Side-chain swaps in a nanobody against a Phyllobacterium phasin domain

The target is a phasin domain-containing protein from Phyllobacterium.

Target sequence: MAIDWITTLQEQADFATQIAEDVNQTLDLPDLTPGQASRLYRTVEQGAQTFDRIIDEMEQHDLDVSLTAAAETIADVWTNLSVATANKVRVLQGLAPIEFPRSKDEA

Starting nanobody, numbered sequentially along the chain: EVQLVESGGGLVQPGGSLRLSCAASGFTFSSYWMSWVRQAPGKGLEWIGRISTDGSTFYNPSLKSLVTISRDNSKNTLYLQMNSLRAEDTATYYCARLEGKNFILPLVLEDSEYWGQGTTVTVSS

Backbone model:
């Protein structure tokens, strides 16, 4: 029943890192089509949604600040991949990329 | 030439177990990294894991407790053992031969010739 959150987040970080390497290599292909880019985006989106469920579970346990900060770092990786792949699709379709500033400035 | 044929799919009740097989021919199976991926209806491809030529595995950590990948080089066969299946595990499951380290690239390309036709698993009561 007890969740080892340190190990869980380490495994999630390793996975996100591996996916990011593969996604970035794929985005650099000179002949990538909009359809291929769309499939890549959906794959990234599914991974991001899976990690969001882990975040939701962590919030139910009132975990230490260092664990939530680590989870936010992993979430940023998925967000950056989602934005990069979505913008690749847009550029391949003749549209301008969309930029999303990081929402951090509060106070 | 290179052939990958998945089998073992079917209807299974929630909580059940299933072992999928991937029969390989037309290449030196023991010299290639292999992978399993799946695609649920209406969703993107989801990577399950990969197995190296040395038998080392690396799994999607969200699926790690549910799956085990193994290979039998004497039978040219890749296996996926799945346990404690849930409705969310309903998908078409594909095996793929990797042509390099990037296990996502072959599945994204429309003309990949090194992945099978898939076998469908339905988890339903």
């Amino acid at each position: 029943m007890a969740i080892d959150w340190i190990t869980t987040l380490q495994e999630q970080a390793d996975f996100a890192t591996q996916i990011a390497e593969d996604v970035n290599q794929t985005l650099d292909l000179p002949d990538l089509t909009p359809g291929q880019a769309s499939r890549l985006y959906r794959t990234v989106e599914q991974g991001a949604q899976t990690f969001d469920r882990i975040i939701d579970e962590m919030e139910q346990h009132d975990l230490d600040v260092s664990l939530t900060a680590a989870a936010e770092t992993i979430a940023d990786v998925w967000t950056n991949l989602s934005v990069a792949t979505a913008n690749k699709v847009r550029v391949l379709q003749g549209l301008a990329p969309i930029e999303f500033p990081r929402s951090k400035d509060e106070a | 030439e290179v052939q990958l044929v998945e089998s073992g799919g079917g209807l299974v009740q929630p909580g059940g177990s299933l072992r999928l097989s991937c029969a390989a021919s037309g290449f030196t199976f023991s010299s290639y990294w292999m992978s399993w991926v799946r695609q649920a209806p209406g969703k993107g491809l989801e990577w399950i894991g990969r197995i190296s030529t040395d038998g080392s595995t690396f799994y999607n950590p969200s699926l790690k407790s549910l799956v085990t990948i193994s290979r039998d080089n004497s039978k040219n066969t890749l296996y996926l053992q799945m346990n404690s299946l849930r409705a969310e595990d309903t998908a078409t499951y594909y095996c793929a031969r990797l042509e390099g380290k990037n296990f996502i690239l072959p599945l994204v390309l429309e003309d990949s010739e090194y992945w099978g036709q898939g076998t469908t698993v339905t988890v339903s009561s």

Every structure and binding verdict here comes from computation, with nothing measured by experiment.

The first mutant, F58L/N102Y, has an unfavorable predicted effect on binding. In the starting binder, F58 in CDR2 rests against target F15 and Q18, while N102 in CDR3 hydrogen bonds to target Q25, T26 and the backbone of D22. The mutant cannot be placed reliably on the target. A bulky tyrosine may fit that polar site poorly, and leucine offers less surface than phenylalanine, but the two effects cannot be separated. The start remains the running best.

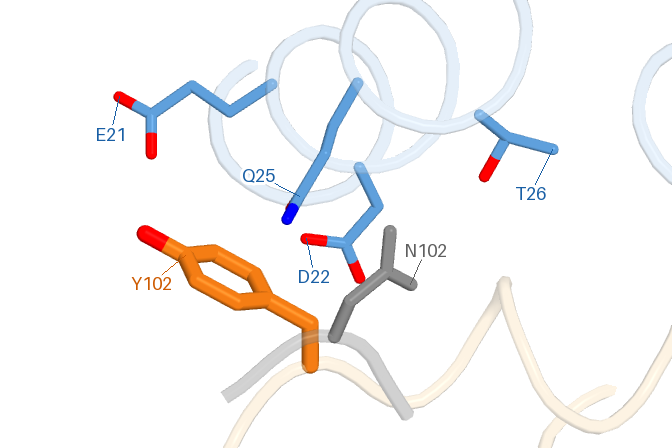
The N102Y swap, with the old side chain in gray, the new one in orange, and target E21, D22, Q25 and T26 in blue. Throughout, dashed lines are the polar contacts of just the one model drawn; a bond that most other predictions lack is treated as absent in the text.

Set against the running best, R50T/V108H is predicted to bind less well. Binder R50 in CDR2 hydrogen bonds to target Q18, and V108 in CDR3 lies against target Q36 and L40, with a backbone hydrogen bond to R39. No dependable arrangement emerges after the swaps. Threonine may be too short to replace the arginine, or histidine too large and polar to replace the valine. Neither is kept.

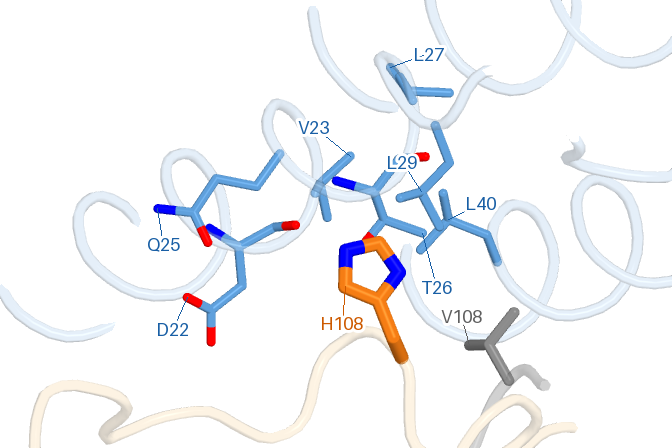
V108H, overlaid on the earlier design's pose, near target residues including D22, V23, T26, L29 and L40.

The F103I swap boosts predicted affinity for the target. In CDR3, the binder's phenylalanine contacts target Q18 and I19. Isoleucine keeps the contact with I19 and adds a backbone hydrogen bond to target D22, although binder N102 loses its bond to target Q25. The smaller hydrophobic side chain plausibly lets the main chain settle closer to the target helix. This mutant becomes the running best.

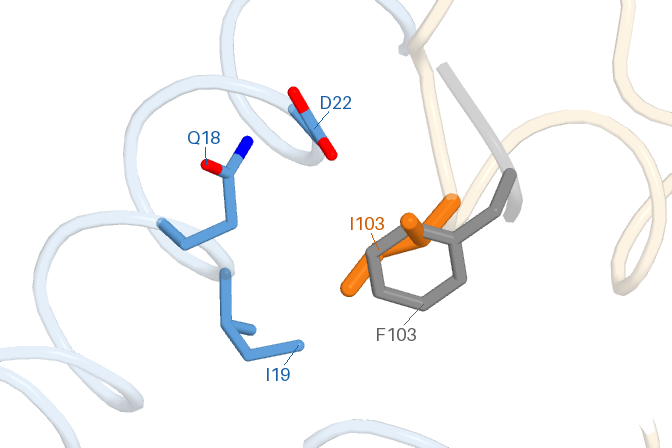
F103I beside target Q18, I19 and D22.

For E99L, the computed effect on binding is essentially null. Neither glutamate nor leucine at this CDR3 position makes lasting contact with the target, which may be why removing the charge matters so little. The hydrogen bond from binder N102 to target Q25 returns without evident benefit, and the running best keeps E99.

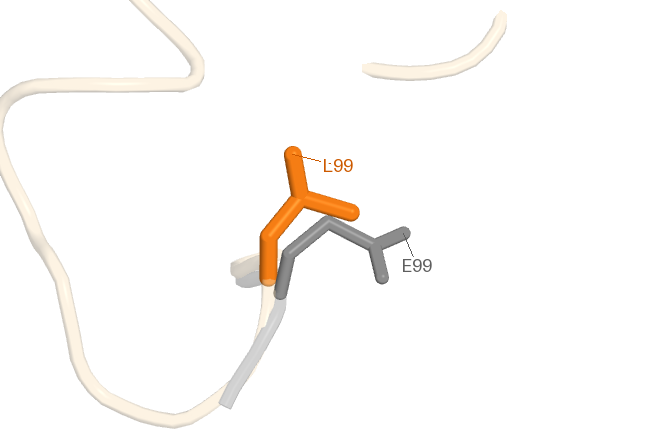
E99L, with no target residue near enough to be drawn.

When V108I is compared with the running best, its modelled binding is about the same. The binder's isoleucine preserves the valine's contacts with target Q36 and L40 and its backbone hydrogen bond to R39, and extends the packing to target T26 and R39. A close approach of like charges, binder K43 and target R53, also disappears. The site seems to accept an extra carbon without rewarding it, so V108 stays.

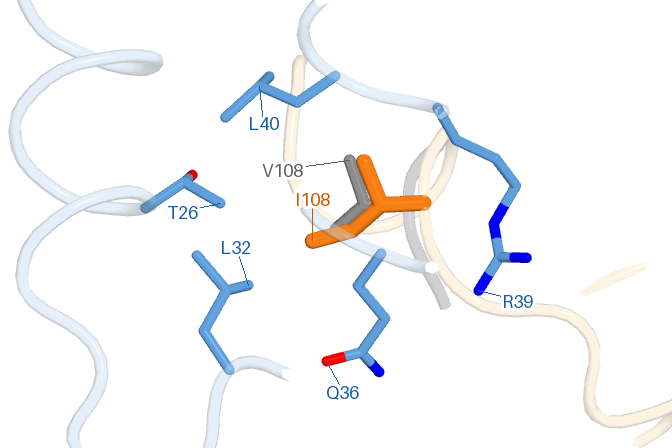
V108I among target T26, L32, Q36, R39 and L40.

The I103L/S112D mutant leaves predicted affinity about where it was. Binder L103 gives up the packing against target I19 but retains the backbone hydrogen bond to D22, and binder N102 regains its bond to target Q25. Position 112, also in CDR3, has no stable contact as serine or aspartate. The backbone bond may matter more than the exact aliphatic shape at 103, though the second swap clouds that reading. Neither is carried forward.

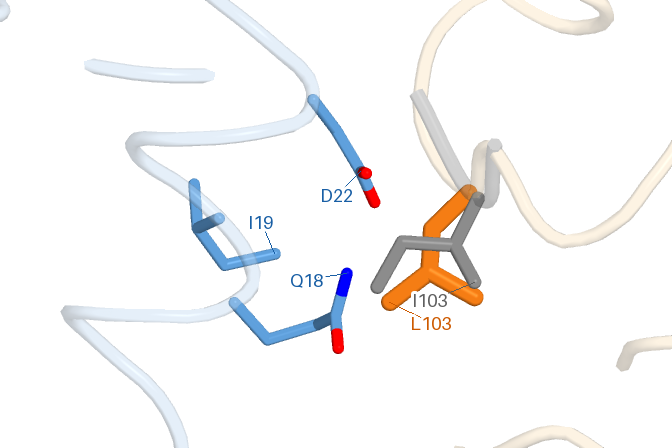
I103L beside target Q18, I19 and D22.

The predicted effect of N102T on binding is unfavorable. In the running best, N102 sits against target D22 and hydrogen bonds to T26, whereas with threonine the binder's placement becomes uncertain. Threonine is polar too, but it is shorter and branches next to the backbone, so it probably cannot reproduce the reach and bonding geometry of the amide. N102 is retained.

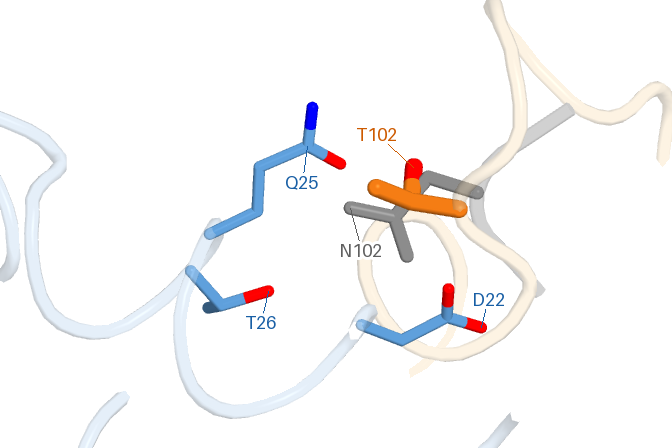
N102T with target D22, Q25 and T26.

Set against the running best, E110P shows superior predicted binding. The binder's glutamate, in CDR3, lies along target R39 and forms a salt bridge with it, while proline only grazes that arginine. Binder K43 also ceases to sit near target R53, but the same relief brought no gain with V108I. The contacts therefore do not explain the improvement, though they suggest that the salt bridge is dispensable. E110P joins F103I in the running best.

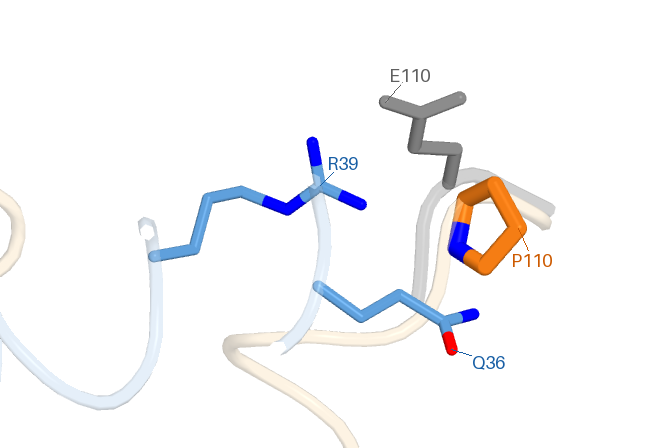
E110P near target Q36 and R39.

The L98D/S112D mutant raises computed affinity. Neither CDR3 position touches the target consistently, before or after, and the differences appear elsewhere. Binder framework residue E46 now packs against target Q46 and hydrogen bonds to T50, while binder F58 leaves target F15 and Q18. The aspartates may act indirectly, by altering how the loop and framework sit. S112D was earlier part of a neutral pair, but neither swap is tested alone, so the credit stays with both and both are carried forward.

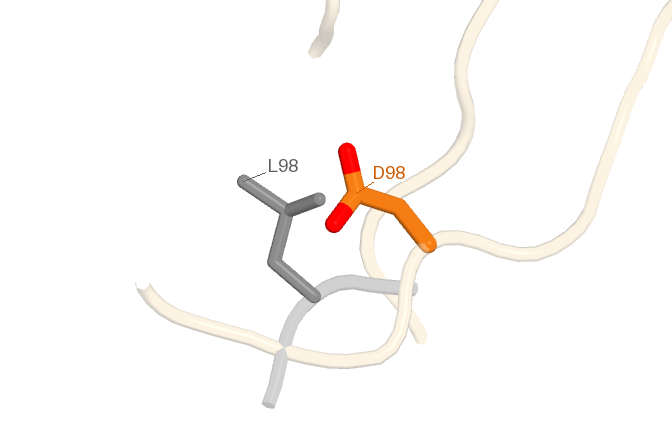
L98D, with no target residue close enough to show.

For I103K/I104N, the predicted effect on binding is strongly unfavorable. In the current running best, I103 contacts target Q18 and I19 and keeps its backbone bond to D22, while its CDR3 neighbor I104 covers target I19, D22, V23 and T26. The mutant yields no trustworthy pose. A charged and a polar side chain are probably poor partners for the nonpolar patch at target I19 and V23, since burying them means shedding water with little in return. Their separate shares are unknown, and both isoleucines stay.

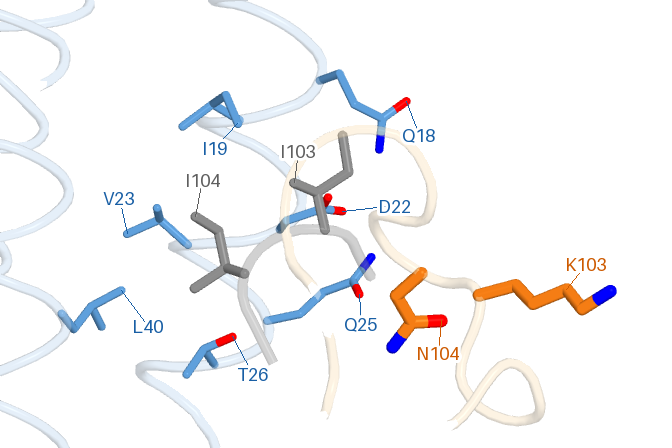
I103K and I104N, overlaid on the earlier design's pose, with target Q18, I19, D22, V23, Q25, T26 and L40.

I103L, now on its own, is practically indistinguishable from the running best in predicted binding. The binder's leucine loses contact with target Q18 but holds both the packing against I19 and the backbone hydrogen bond to D22. This supports the idea that position 103 suits a medium-sized aliphatic residue that permits the backbone bond, which the starting phenylalanine lacked. With nothing gained, I103 remains.

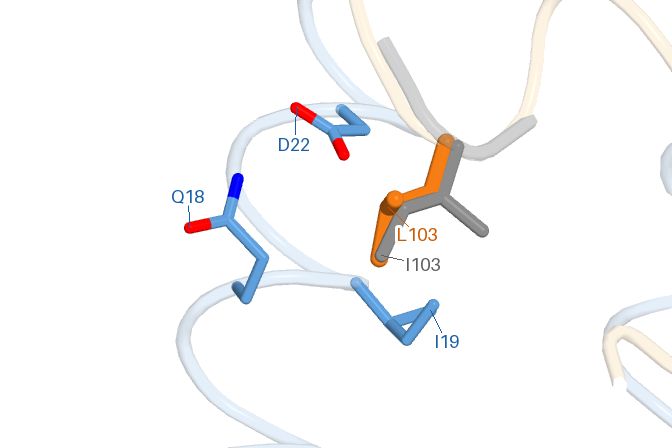
The single swap I103L beside target Q18, I19 and D22.

The L107D swap compromises predicted affinity. Binder L107 in CDR3 leans on target T43 and makes a backbone hydrogen bond to R39, and aspartate sustains neither interaction. Nearby contacts rearrange as well. Binder I103 leaves target I19, binder I104 trades its packing on target D22 and V23 for contact with Q18 and a backbone bond to D22, and binder L105 meets D22. The leucine seems to help hold the loop in register, and it is kept.

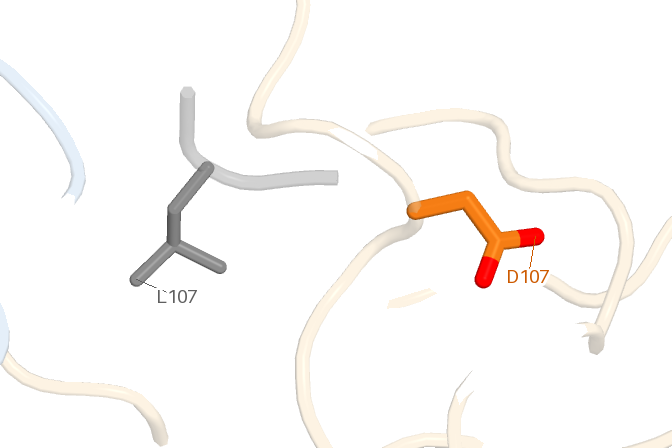
L107D, with the old binder overlaid on the new pose and no target residue near enough to be drawn.

The computed effect of N102D on binding is severely unfavorable. The binder's asparagine rests against target D22 and hydrogen bonds to its backbone, while the mutant has no reliable placement. Aspartate is almost the same shape, but its side chain cannot donate a hydrogen bond and would bring a negative charge next to target D22. Together these could explain why it fares so badly. The running best is unchanged.

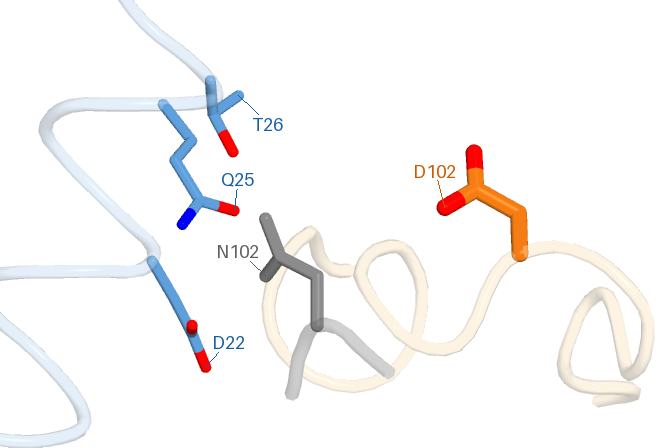
N102D, overlaid on the earlier design's pose, with target D22, Q25 and T26.

Compared with the running best, V108W has inferior modelled binding. The binder's valine nestles against target T26 and L40. Tryptophan finds no lasting contact, and neighboring binder L107 loses its hold on target T43. Since isoleucine was tolerated here, the likely problem is size, with the indole ring too large for a site that takes a small branched side chain. V108 stays.

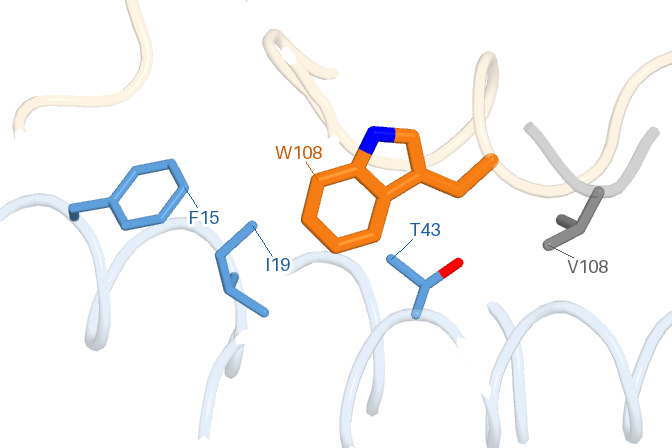
V108W, with the old binder overlaid on the new pose and target F15, I19 and T43 drawn.

The K101E/P110L mutant improves predicted affinity. In CDR3, binder position 101 only brushes target D22 as either lysine or glutamate, and position 110 has no persistent contact as either proline or leucine. The contacts offer no explanation, and the gain cannot be assigned to one swap. Both enter the running best.

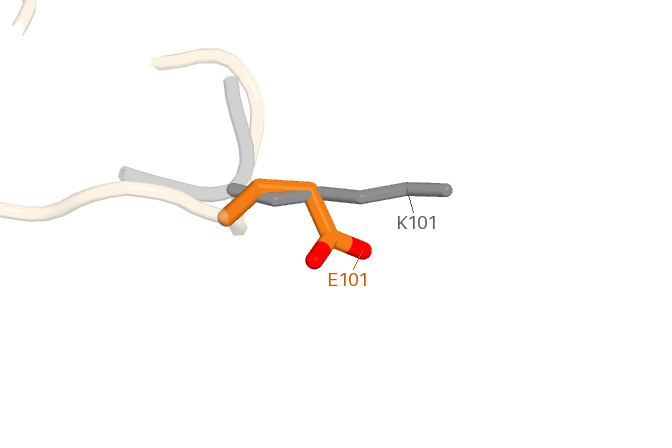
K101E, with no target residue close enough to show.

For I103H/V108M, the expected effect on binding is unfavorable. Before the swaps, binder I103 engages target I19 and D22, and binder V108 packs against target T26, Q36 and L40 with a backbone bond to R39. Histidine merely skims target D22 and Q25, and methionine makes no stable contact. The binder shifts, its I104 gaining contacts with target Q18 and D22 and its L105 with I19, while its N102 lets go of target D22 and Q25. Either swap could be unseating the loop, and neither is kept.

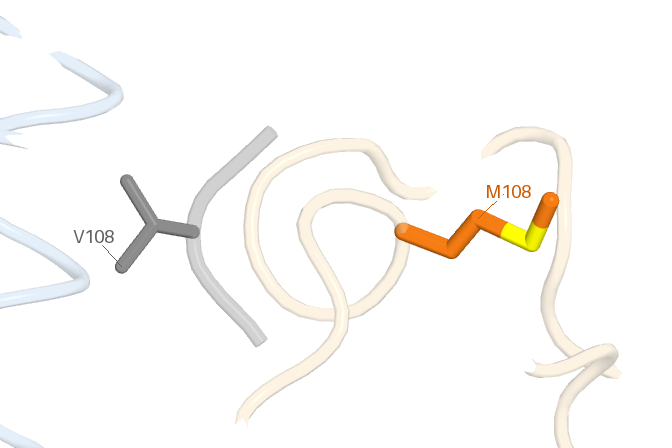
V108M, with the old binder overlaid on the new pose and no target residue near enough to be drawn.

The best design overall carries L98D/K101E/F103I/E110L/S112D relative to the start. Its predicted binding is far better than that of the starting nanobody, and its interface is modelled with confidence.

Final sequence: EVQLVESGGGLVQPGGSLRLSCAASGFTFSSYWMSWVRQAPGKGLEWIGRISTDGSTFYNPSLKSLVTISRDNSKNTLYLQMNSLRAEDTATYYCARDEGENIILPLVLLDDEYWGQGTTVTVSS

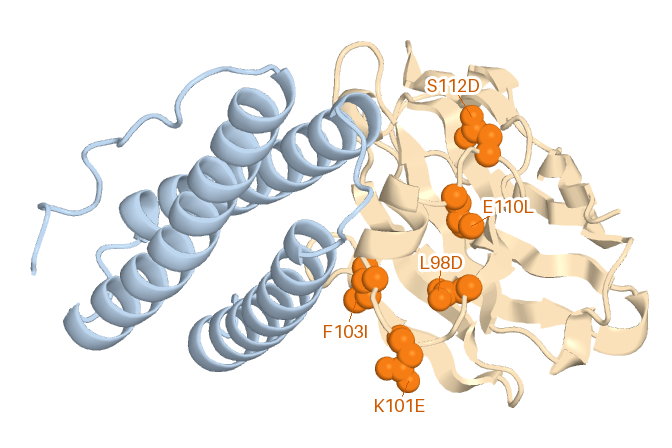
The whole final complex, with the target in pale blue, the binder in pale orange and the side chains that differ from the start as orange spheres.

Against this target, the predictions favor a CDR3 that combines a precise polar contact with compact hydrophobic side chains laid along the helices. Binder position 102 does best as asparagine, hydrogen bonding to target Q25 and the backbone of D22. Position 103 suits isoleucine or leucine beside target I19, and I104 covers target I19, D22 and V23. Leucine is preferred to aspartate at binder 107, and valine or isoleucine at 108 fits against target T26, Q36 and L40. The framework supplies further contacts that no swap tests: binder W47, N60 and P61 gather around target F15, binder S62 and K64 bond to target Q12 and E11 respectively, and binder K43 and E46 meet target R42 and Q46.

The predictions disfavor threonine and especially aspartate at binder 102, aspartate at 107, tryptophan at 108, and a charged and polar pair at 103 and 104. They do not require a salt bridge to target R39. Binder positions 98, 101, 110 and 112 have little or no direct contact in the final design, yet swaps among them accompany predicted gains, so the edges of CDR3 are worth varying while its contacting core is preserved.